Scientist: An arginine projects from a strand of our target, the ABM domain-containing protein from Exiguobacterium, at a site where strands meet helices. We start with a 93-residue minibinder against that site.

The target sequence is: MSYGLIGKLTAVPGERETLLAILLEAATAMEREPTCTAYRVNVSLDDESIVVYEVWESIEAHQQSLSLETTQTLIGKARPILANIERLAVFEPRDGH

The starting binder is: DVEVESEFNEEEIEKFIEIVKKLAENNPFALFFLFEDVADQGNKELLKIFIKVIREYFDEDEYREVIEDLAKIADKGNYYKARKVIDKLEKKR

The two are predicted to dock like this:
Amino acid sequence: MSYGLIGKLTAVPGERETLLAILLEAATAMEREPTCTAYRVNVSLDDESIVVYEVWESIEAHQQSLSLETTQTLIGKARPILANIERLAVFEPRDGH
Amino acid sequence: DVEVESEFNEEEIEKFIEIVKKLAENNPFALFFLFEDVADQGNKELLKIFIKVIREYFDEDEYREVIEDLAKIADKGNYYKARKVIDKLEKKR
């Protein structure tokens, strides 16, 4: 069962572009992960946050992804400049474009 | 002392325990995201297993550091959930 999630990440003031670059690098790396079916990075229009939309083949696939070197590298680079992380939603994709 | 319910595949539980240990050893901050997955699914059995591994794998100082790291960047709701889990663990002692 596919597992989807939307996260909201906010960098400390002045570091949004750095965080964006880190997340775009992670998105590129996730193209090589067969269990990741979507990893989309979006700049919020309402505030200075970045919104990441992810879909994995299962919740287990997402849990396993947390141990990936790609994920560990992402966390290591982002952690020093993160002010907030919030999970906005979890969902089961059903289709509809 | 972890209770394994018949509702879960034993192989799946072993894989989950392995992930918790691996994150705890290599990237404790990522335990926050694993906690969110289990808590959002409402999976009380995996949540119990998560708590037990953290407590048995790390001493009190080690997992207090994990909670402090989570608190720095977690939103208020997720921090509150994690705090309740830790409070439960400490009271069991």

How do they fit together?

Colleague: The structures here, and every verdict on binding, come from computation rather than measurement. That arginine, the target's R87, forms salt bridges with E36, D37 and D40 on the binder's second helix. From the same helix, F29, F33 and L34 cover a hydrophobic patch made of the target's L66, I75 and I85. The binder's first helix lies along the target's Q63, Q64 and S67, and its fourth reaches the target's R79 and the strand around I85.

Scientist: The first trial makes the replacements L34K+D37T+D40E in the binder's second helix. What happens?

Colleague: Computed binding goes down sharply. Originally L34 rests against the target's Q63 and L66, D37 hydrogen-bonds to its Y3 and H62, and both aspartates pair with R87. The variant cannot be placed reliably, so its contacts are unknown. A charge beside L66 or the loss of the D37 carboxylate could each be costly, but the trial doesn't separate them.

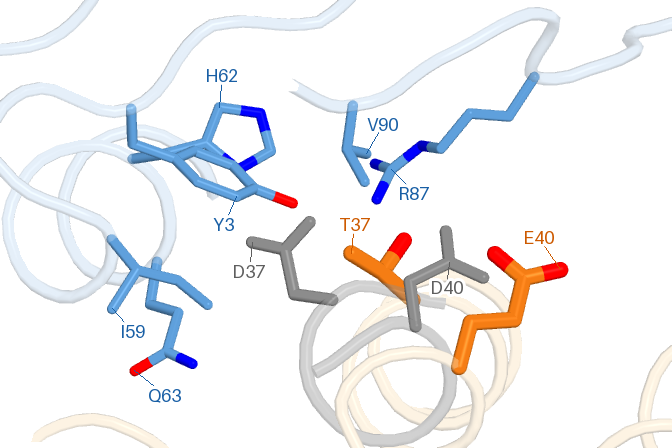
D37T and D40E are shown near the target's Y3, H62, R87 and V90, with old side chains gray, new ones orange and target residues blue. Each close-up shows one of several predicted models, with close polar atoms joined by dashes; the text counts only contacts that most of the models share.

Scientist: What about D69Y, in the fourth helix?

Colleague: It is a poorer predicted binder than the starting design. The binder's D69 forms a salt bridge with the target's R79, which tyrosine cannot do. With no dependable model of the new complex, either the missing charge or the bulky ring could be responsible.

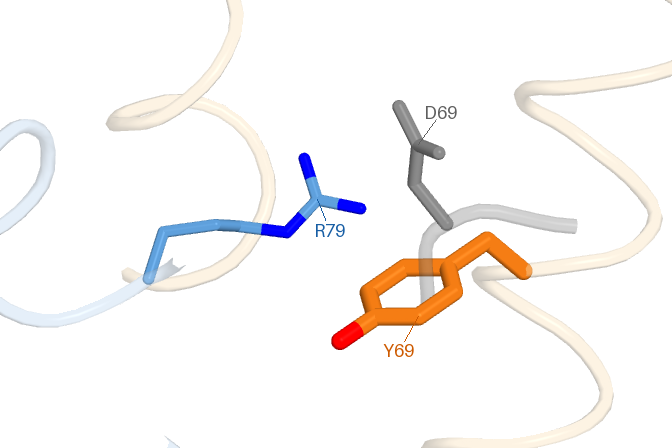
D69Y is shown beside the target's R79.

Scientist: And L23F, in the first helix?

Colleague: The calculation disfavors it. The binder's L23 nestles against the target's L66 and S67, whereas the variant's position is uncertain. Both side chains are hydrophobic, which suggests that size and shape matter at this spot.

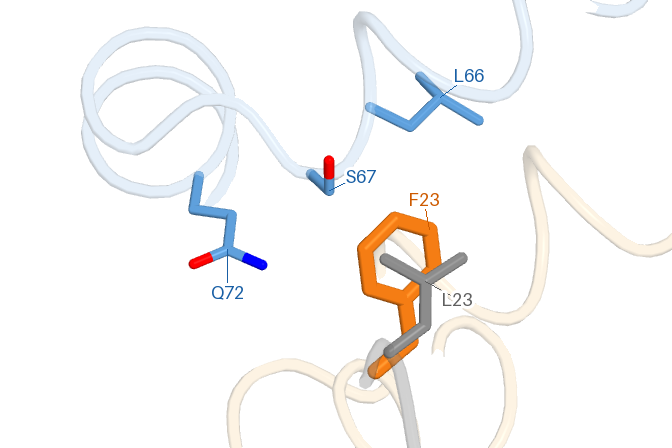
L23F is shown with the target's L66, S67 and Q72.

Scientist: How does E36F fare, in the second helix?

Colleague: It is predicted to be tolerated, with no real change, and is not kept. The glutamate's salt bridge to the target's R87 gives way to a glancing touch from the ring, and the binder's I73 stops leaning on the target's I85. That particular charge pair appears dispensable.

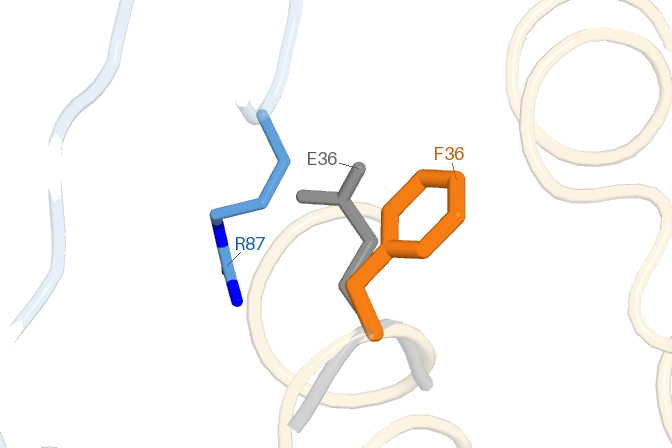
E36F is shown next to the target's R87.

Scientist: Suppose we change the first and fourth helices together, with F16V+L23F+D69E?

Colleague: The result is far inferior to the start by the score. The original residues meet the target at Q63, at L66 and S67, and at R79, respectively, and no trustworthy arrangement emerges for their replacements. L23F is already unfavorable alone, and shrinking F16 or lengthening D69 may add to the cost.

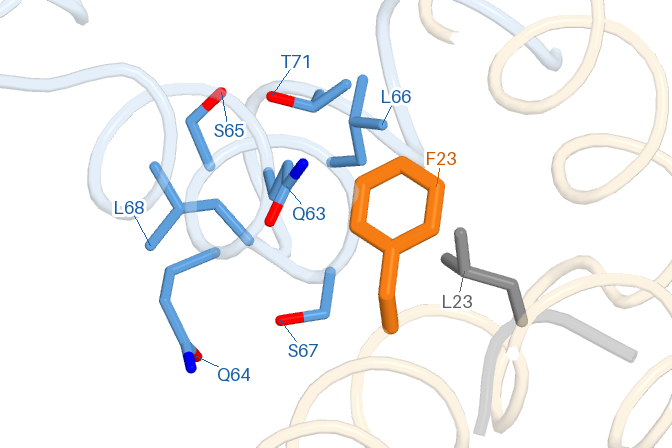
L23F is shown along the target's stretch from Q63 to L68, with T71.

Scientist: What does N27F+D37Q do, in a loop and the second helix?

Colleague: It is predicted to be very damaging. The binder's N27 only brushes the target's Q72 and I75, while D37 links Y3, H62 and R87. Glutamine can hydrogen-bond, but it is longer and uncharged, so it may not sustain that network. The variant has no reliable pose, though, and the new ring could share the blame.

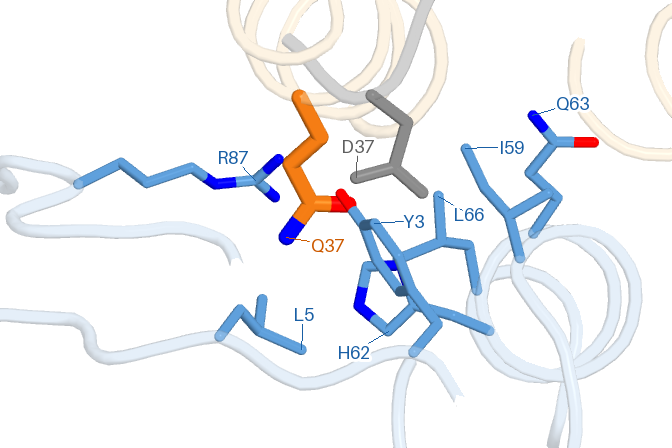
D37Q is shown among the target's Y3, I59, H62, Q63 and R87.

Scientist: And I19L, in the first helix?

Colleague: Computed binding goes up, making this the best design so far. Leucine lies against the target's Q63 and Q64 just as isoleucine does, so the contacts don't explain the gain, although moving the side chain's branch point generally suits a helix. The salt bridge from the binder's D69 to the target's R79 disappears, suggesting that it is not essential.

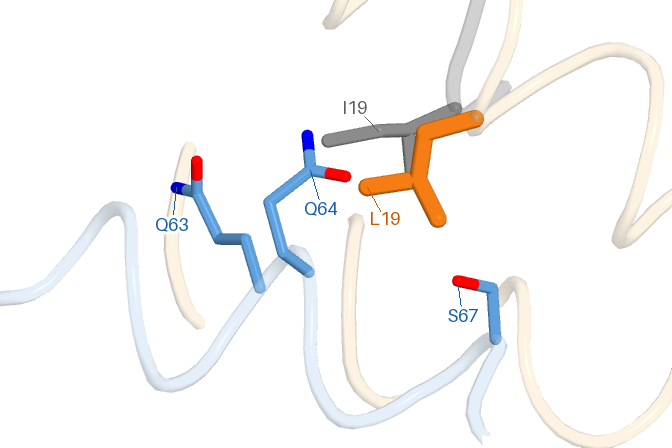
I19L is shown against the target's Q63, Q64 and S67.

Scientist: With I19L carried forward, what comes of D1N at the binder's amino terminus?

Colleague: It gives a poorer predicted binder and is dropped. Neither residue stays in contact with the target, so the interface offers no explanation.

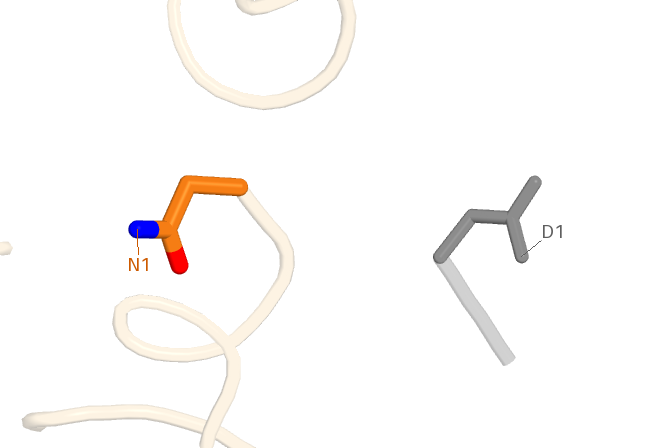
D1N is shown with no target residue close enough to be drawn.

Scientist: How about N26Q+F32L+G77N, spread over the first, second and fourth helices?

Colleague: The calculation favors it, and all three join the best design so far. Where N26 only grazes the target's Q72, the longer Q26 lies against S67 and Q72 and hydrogen-bonds to the S67 backbone. The binder's F32 and G77 have no lasting contacts, whereas L32 lightly touches the target's I85 and N77 rests on E86. The added contacts plausibly outweigh the loss of D40's salt bridge to R87, but no single replacement can take the credit.

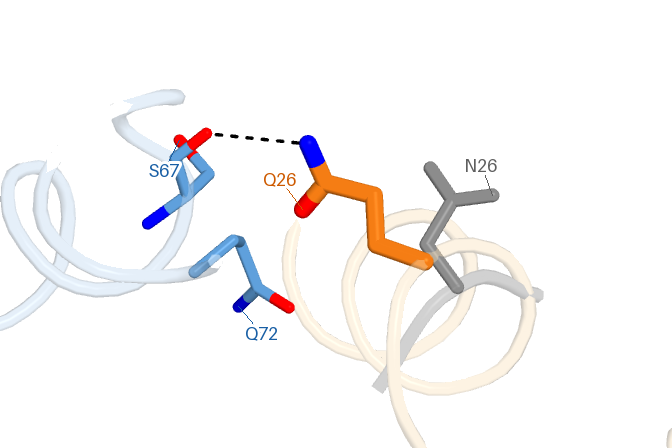
N26Q is shown with the target's S67 and Q72.

Scientist: From that design, what is the effect of L23N+V38L, in the first two helices?

Colleague: Computed binding goes down a long way. The binder's L23 covers the target's L66 and S67, while V38 scarcely reaches Q63. The new complex is too uncertain to read. A polar amide probably makes a poor partner for L66, although the larger residue at 38 may contribute.

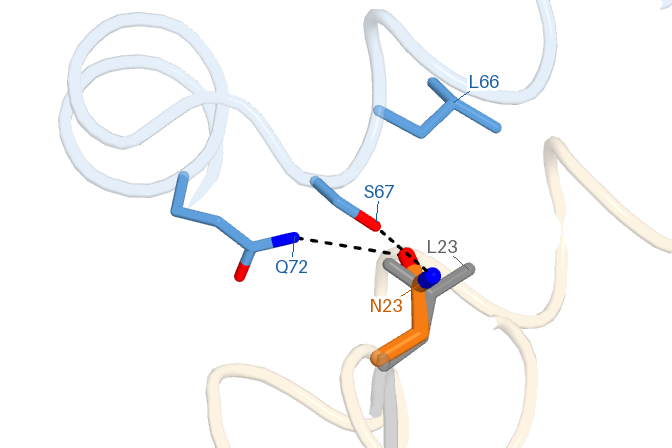
L23N is shown near the target's L66, S67 and Q72.

Scientist: And N27M+D37Y+K76N, in the loop and the second and fourth helices?

Colleague: That is a much poorer predicted binder. Beforehand, N27 skims the target from Q72 to R79, D37 bonds with its Y3, H62 and R87, and K76 hydrogen-bonds to its N84. Afterward there is no credible placement. Every trial so far that replaces D37 fares badly, which points to a need for a short acidic side chain, but each also carries other replacements.

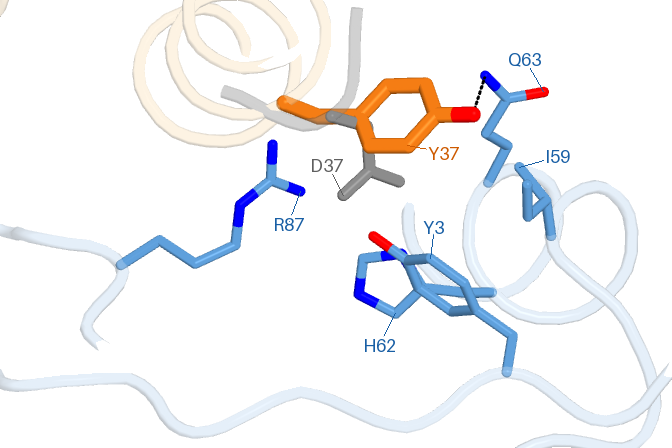
D37Y is shown amid the target's Y3, I59, H62, Q63 and R87.

Scientist: What does D40E do on its own?

Colleague: Computed binding holds about level, and the binder keeps D40. Either acid sits against the target's V90, so the extra methylene changes little. This hints that L34K or D37T drives the loss in the first trial, though the surrounding design differs.

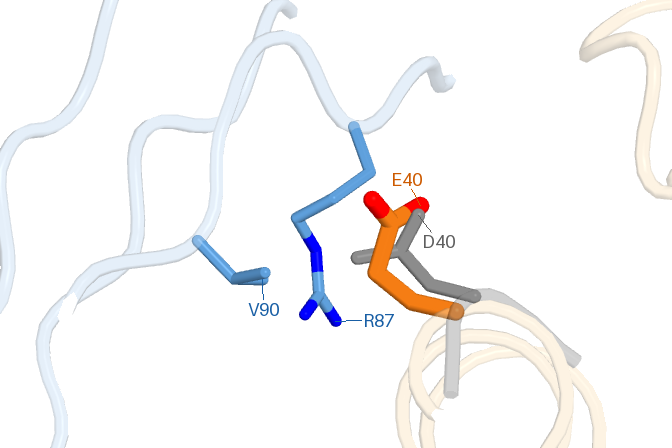
D40E is shown beside the target's R87 and V90.

Scientist: Take Q26K+F29V, in the first two helices. How does it compare?

Colleague: It is strongly disfavored by the calculation. Lysine loses the glutamine's hydrogen bond to the target's S67 backbone and only grazes Q72. Valine still meets the target's I75 and R79 but falls short of L82, which phenylalanine reaches. Elsewhere, the target's R87 trades its salt bridge with E36 for one with D40. The lost hydrogen bond and the reduced hydrophobic cover are both plausible causes.

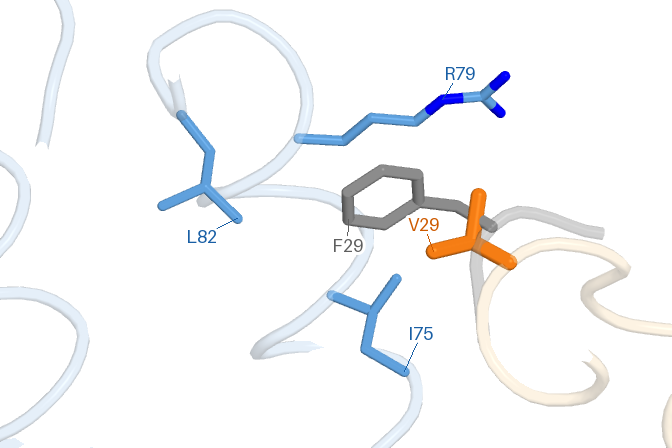
F29V is shown with the target's I75, R79 and L82.

Scientist: What happens with L19G+D40M+N77R?

Colleague: It is predicted to be severely damaging. Glycine gives up the leucine's contact with the target's Q63 and may loosen the first helix. Methionine touches the target's R87 as well as V90, while arginine exchanges the asparagine's close contact with E86 for faint ones along that strand. Salt bridges from the binder's K15 and E36 to the target's E60 and R87 also vanish, so several losses may combine.

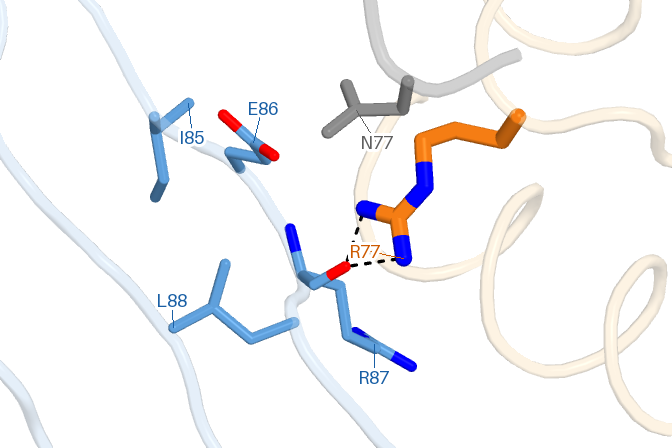
N77R is shown along the target's I85, E86, R87 and L88.

Scientist: And E62D, in the binder's fourth helix?

Colleague: It is essentially equivalent by the score and is not adopted. The charge is preserved, and neither side chain has a persistent partner on the target.

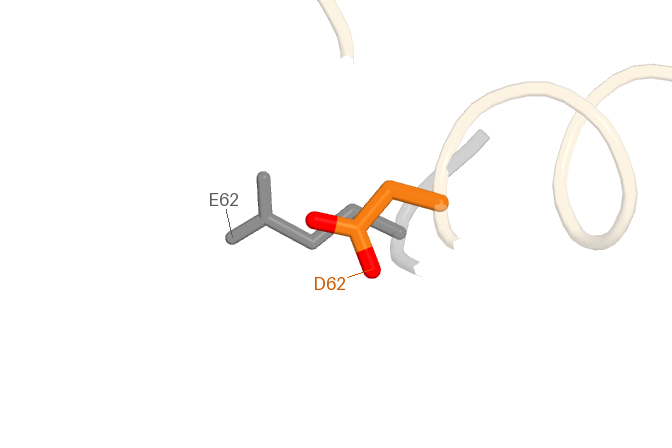
E62D is shown without target residues, as none lies near enough.

Scientist: What about A30S+E36V, both in the second helix?

Colleague: This is a better predicted binder and becomes the best design so far. The binder's A30 makes only slight contact with the target's L66, Q72 and I75, whereas serine hydrogen-bonds to Q72 and fits against I75. Valine gives up the glutamate's salt bridge to R87 and settles onto the target's I85 and E86. Nearby, the binder's F33 gains contact with the target's L82, and D37 swaps its hydrogen bond to H62 for one to Q63. The small hydroxyl, the compact nonpolar group on the strand, or both may account for the gain.

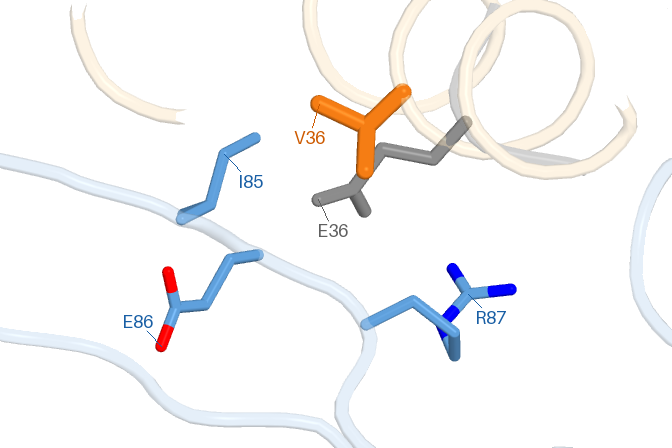
E36V is shown against the target's I85, E86 and R87.

Scientist: Building on that, how does D40E+D69R fare?

Colleague: It is inferior by the score. Glutamate keeps the aspartate's contact with the target's R87 and adds V90. The binder's D69 by now has no steady partner, but arginine there puts a positive charge near the target's R79. Since D40E alone is tolerated in the earlier design, repulsion is the likelier cause.

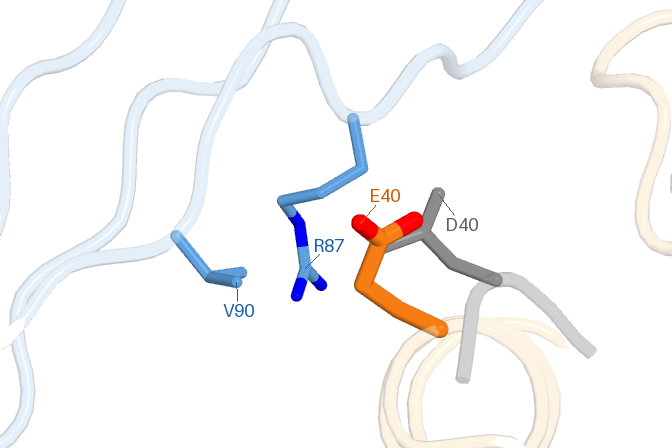
D40E is shown near the target's R87 and V90.

Scientist: And F29L+K76I, in the second and fourth helices?

Colleague: Computed binding goes down steeply. Like valine, leucine at 29 retains the target's I75 and R79 but misses L82. Isoleucine loses the lysine's hydrogen bond to the target's A83 backbone and its contact with N84. The binder's K15 also loses its salt bridge to the target's E60. The pattern suggests that the reach of the F29 ring matters, though neither trial isolates it.

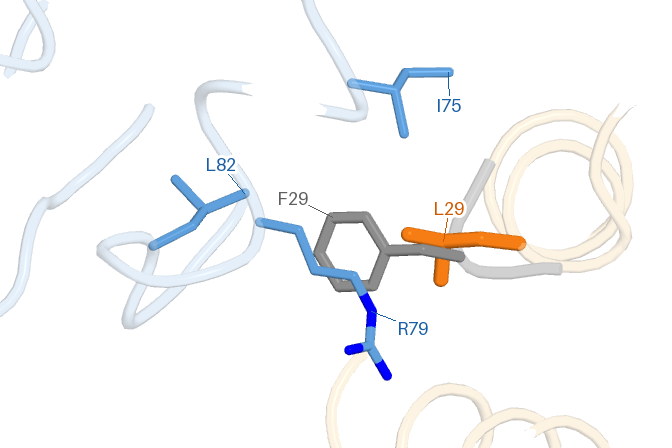
F29L is shown beside the target's I75, R79 and L82.

Scientist: Which design is best overall?

Colleague: The one carrying I19L+N26Q+A30S+F32L+E36V+G77N. It is a far better predicted binder than the start, and its interface is modelled with confidence.

Its sequence is: DVEVESEFNEEEIEKFIELVKKLAEQNPFSLLFLFVDVADQGNKELLKIFIKVIREYFDEDEYREVIEDLAKIADKNNYYKARKVIDKLEKKR

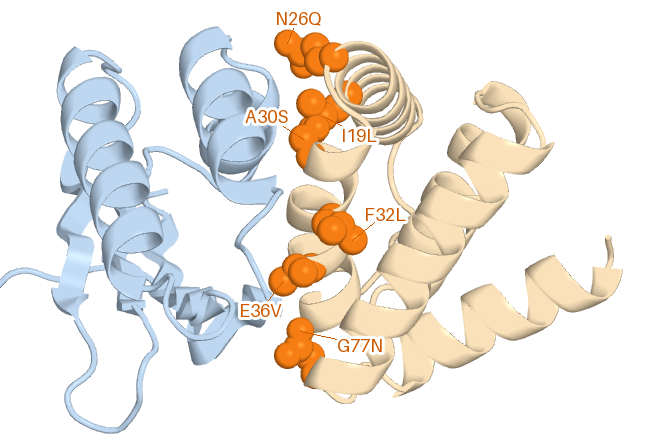
The whole final complex is shown with the target pale blue, the binder pale orange and the side chains that differ from the start as orange spheres.

Scientist: So what does this target want from a binder?

Colleague: The predictions favor a well-fitted hydrophobic center. The binder's L23 and L34 cover the target's L66, its F29 and F33 together span I75, L82 and I85, and its L19 rests on Q63. A compact valine suits position 36, over the target's strand.

Around that center, they favor polar side chains with the right reach. The binder's Q26 bonds to the target's S67 backbone, S30 to Q72, and K76 and N77 to the stretch from A83 to I85. The binder's D37 pairs with the target's R87, and its K15 with E60, while salt bridges from binder positions 36, 40 and 69 appear expendable.

They disfavor an aromatic or polar residue at binder position 23, smaller side chains at 29, glycine at 19, lysine at 26 or 34, tyrosine or arginine at 69, and replacing D37 or K76. Most of these warnings come from combined replacements, so among them the computed evidence is most direct against L23F and D69Y.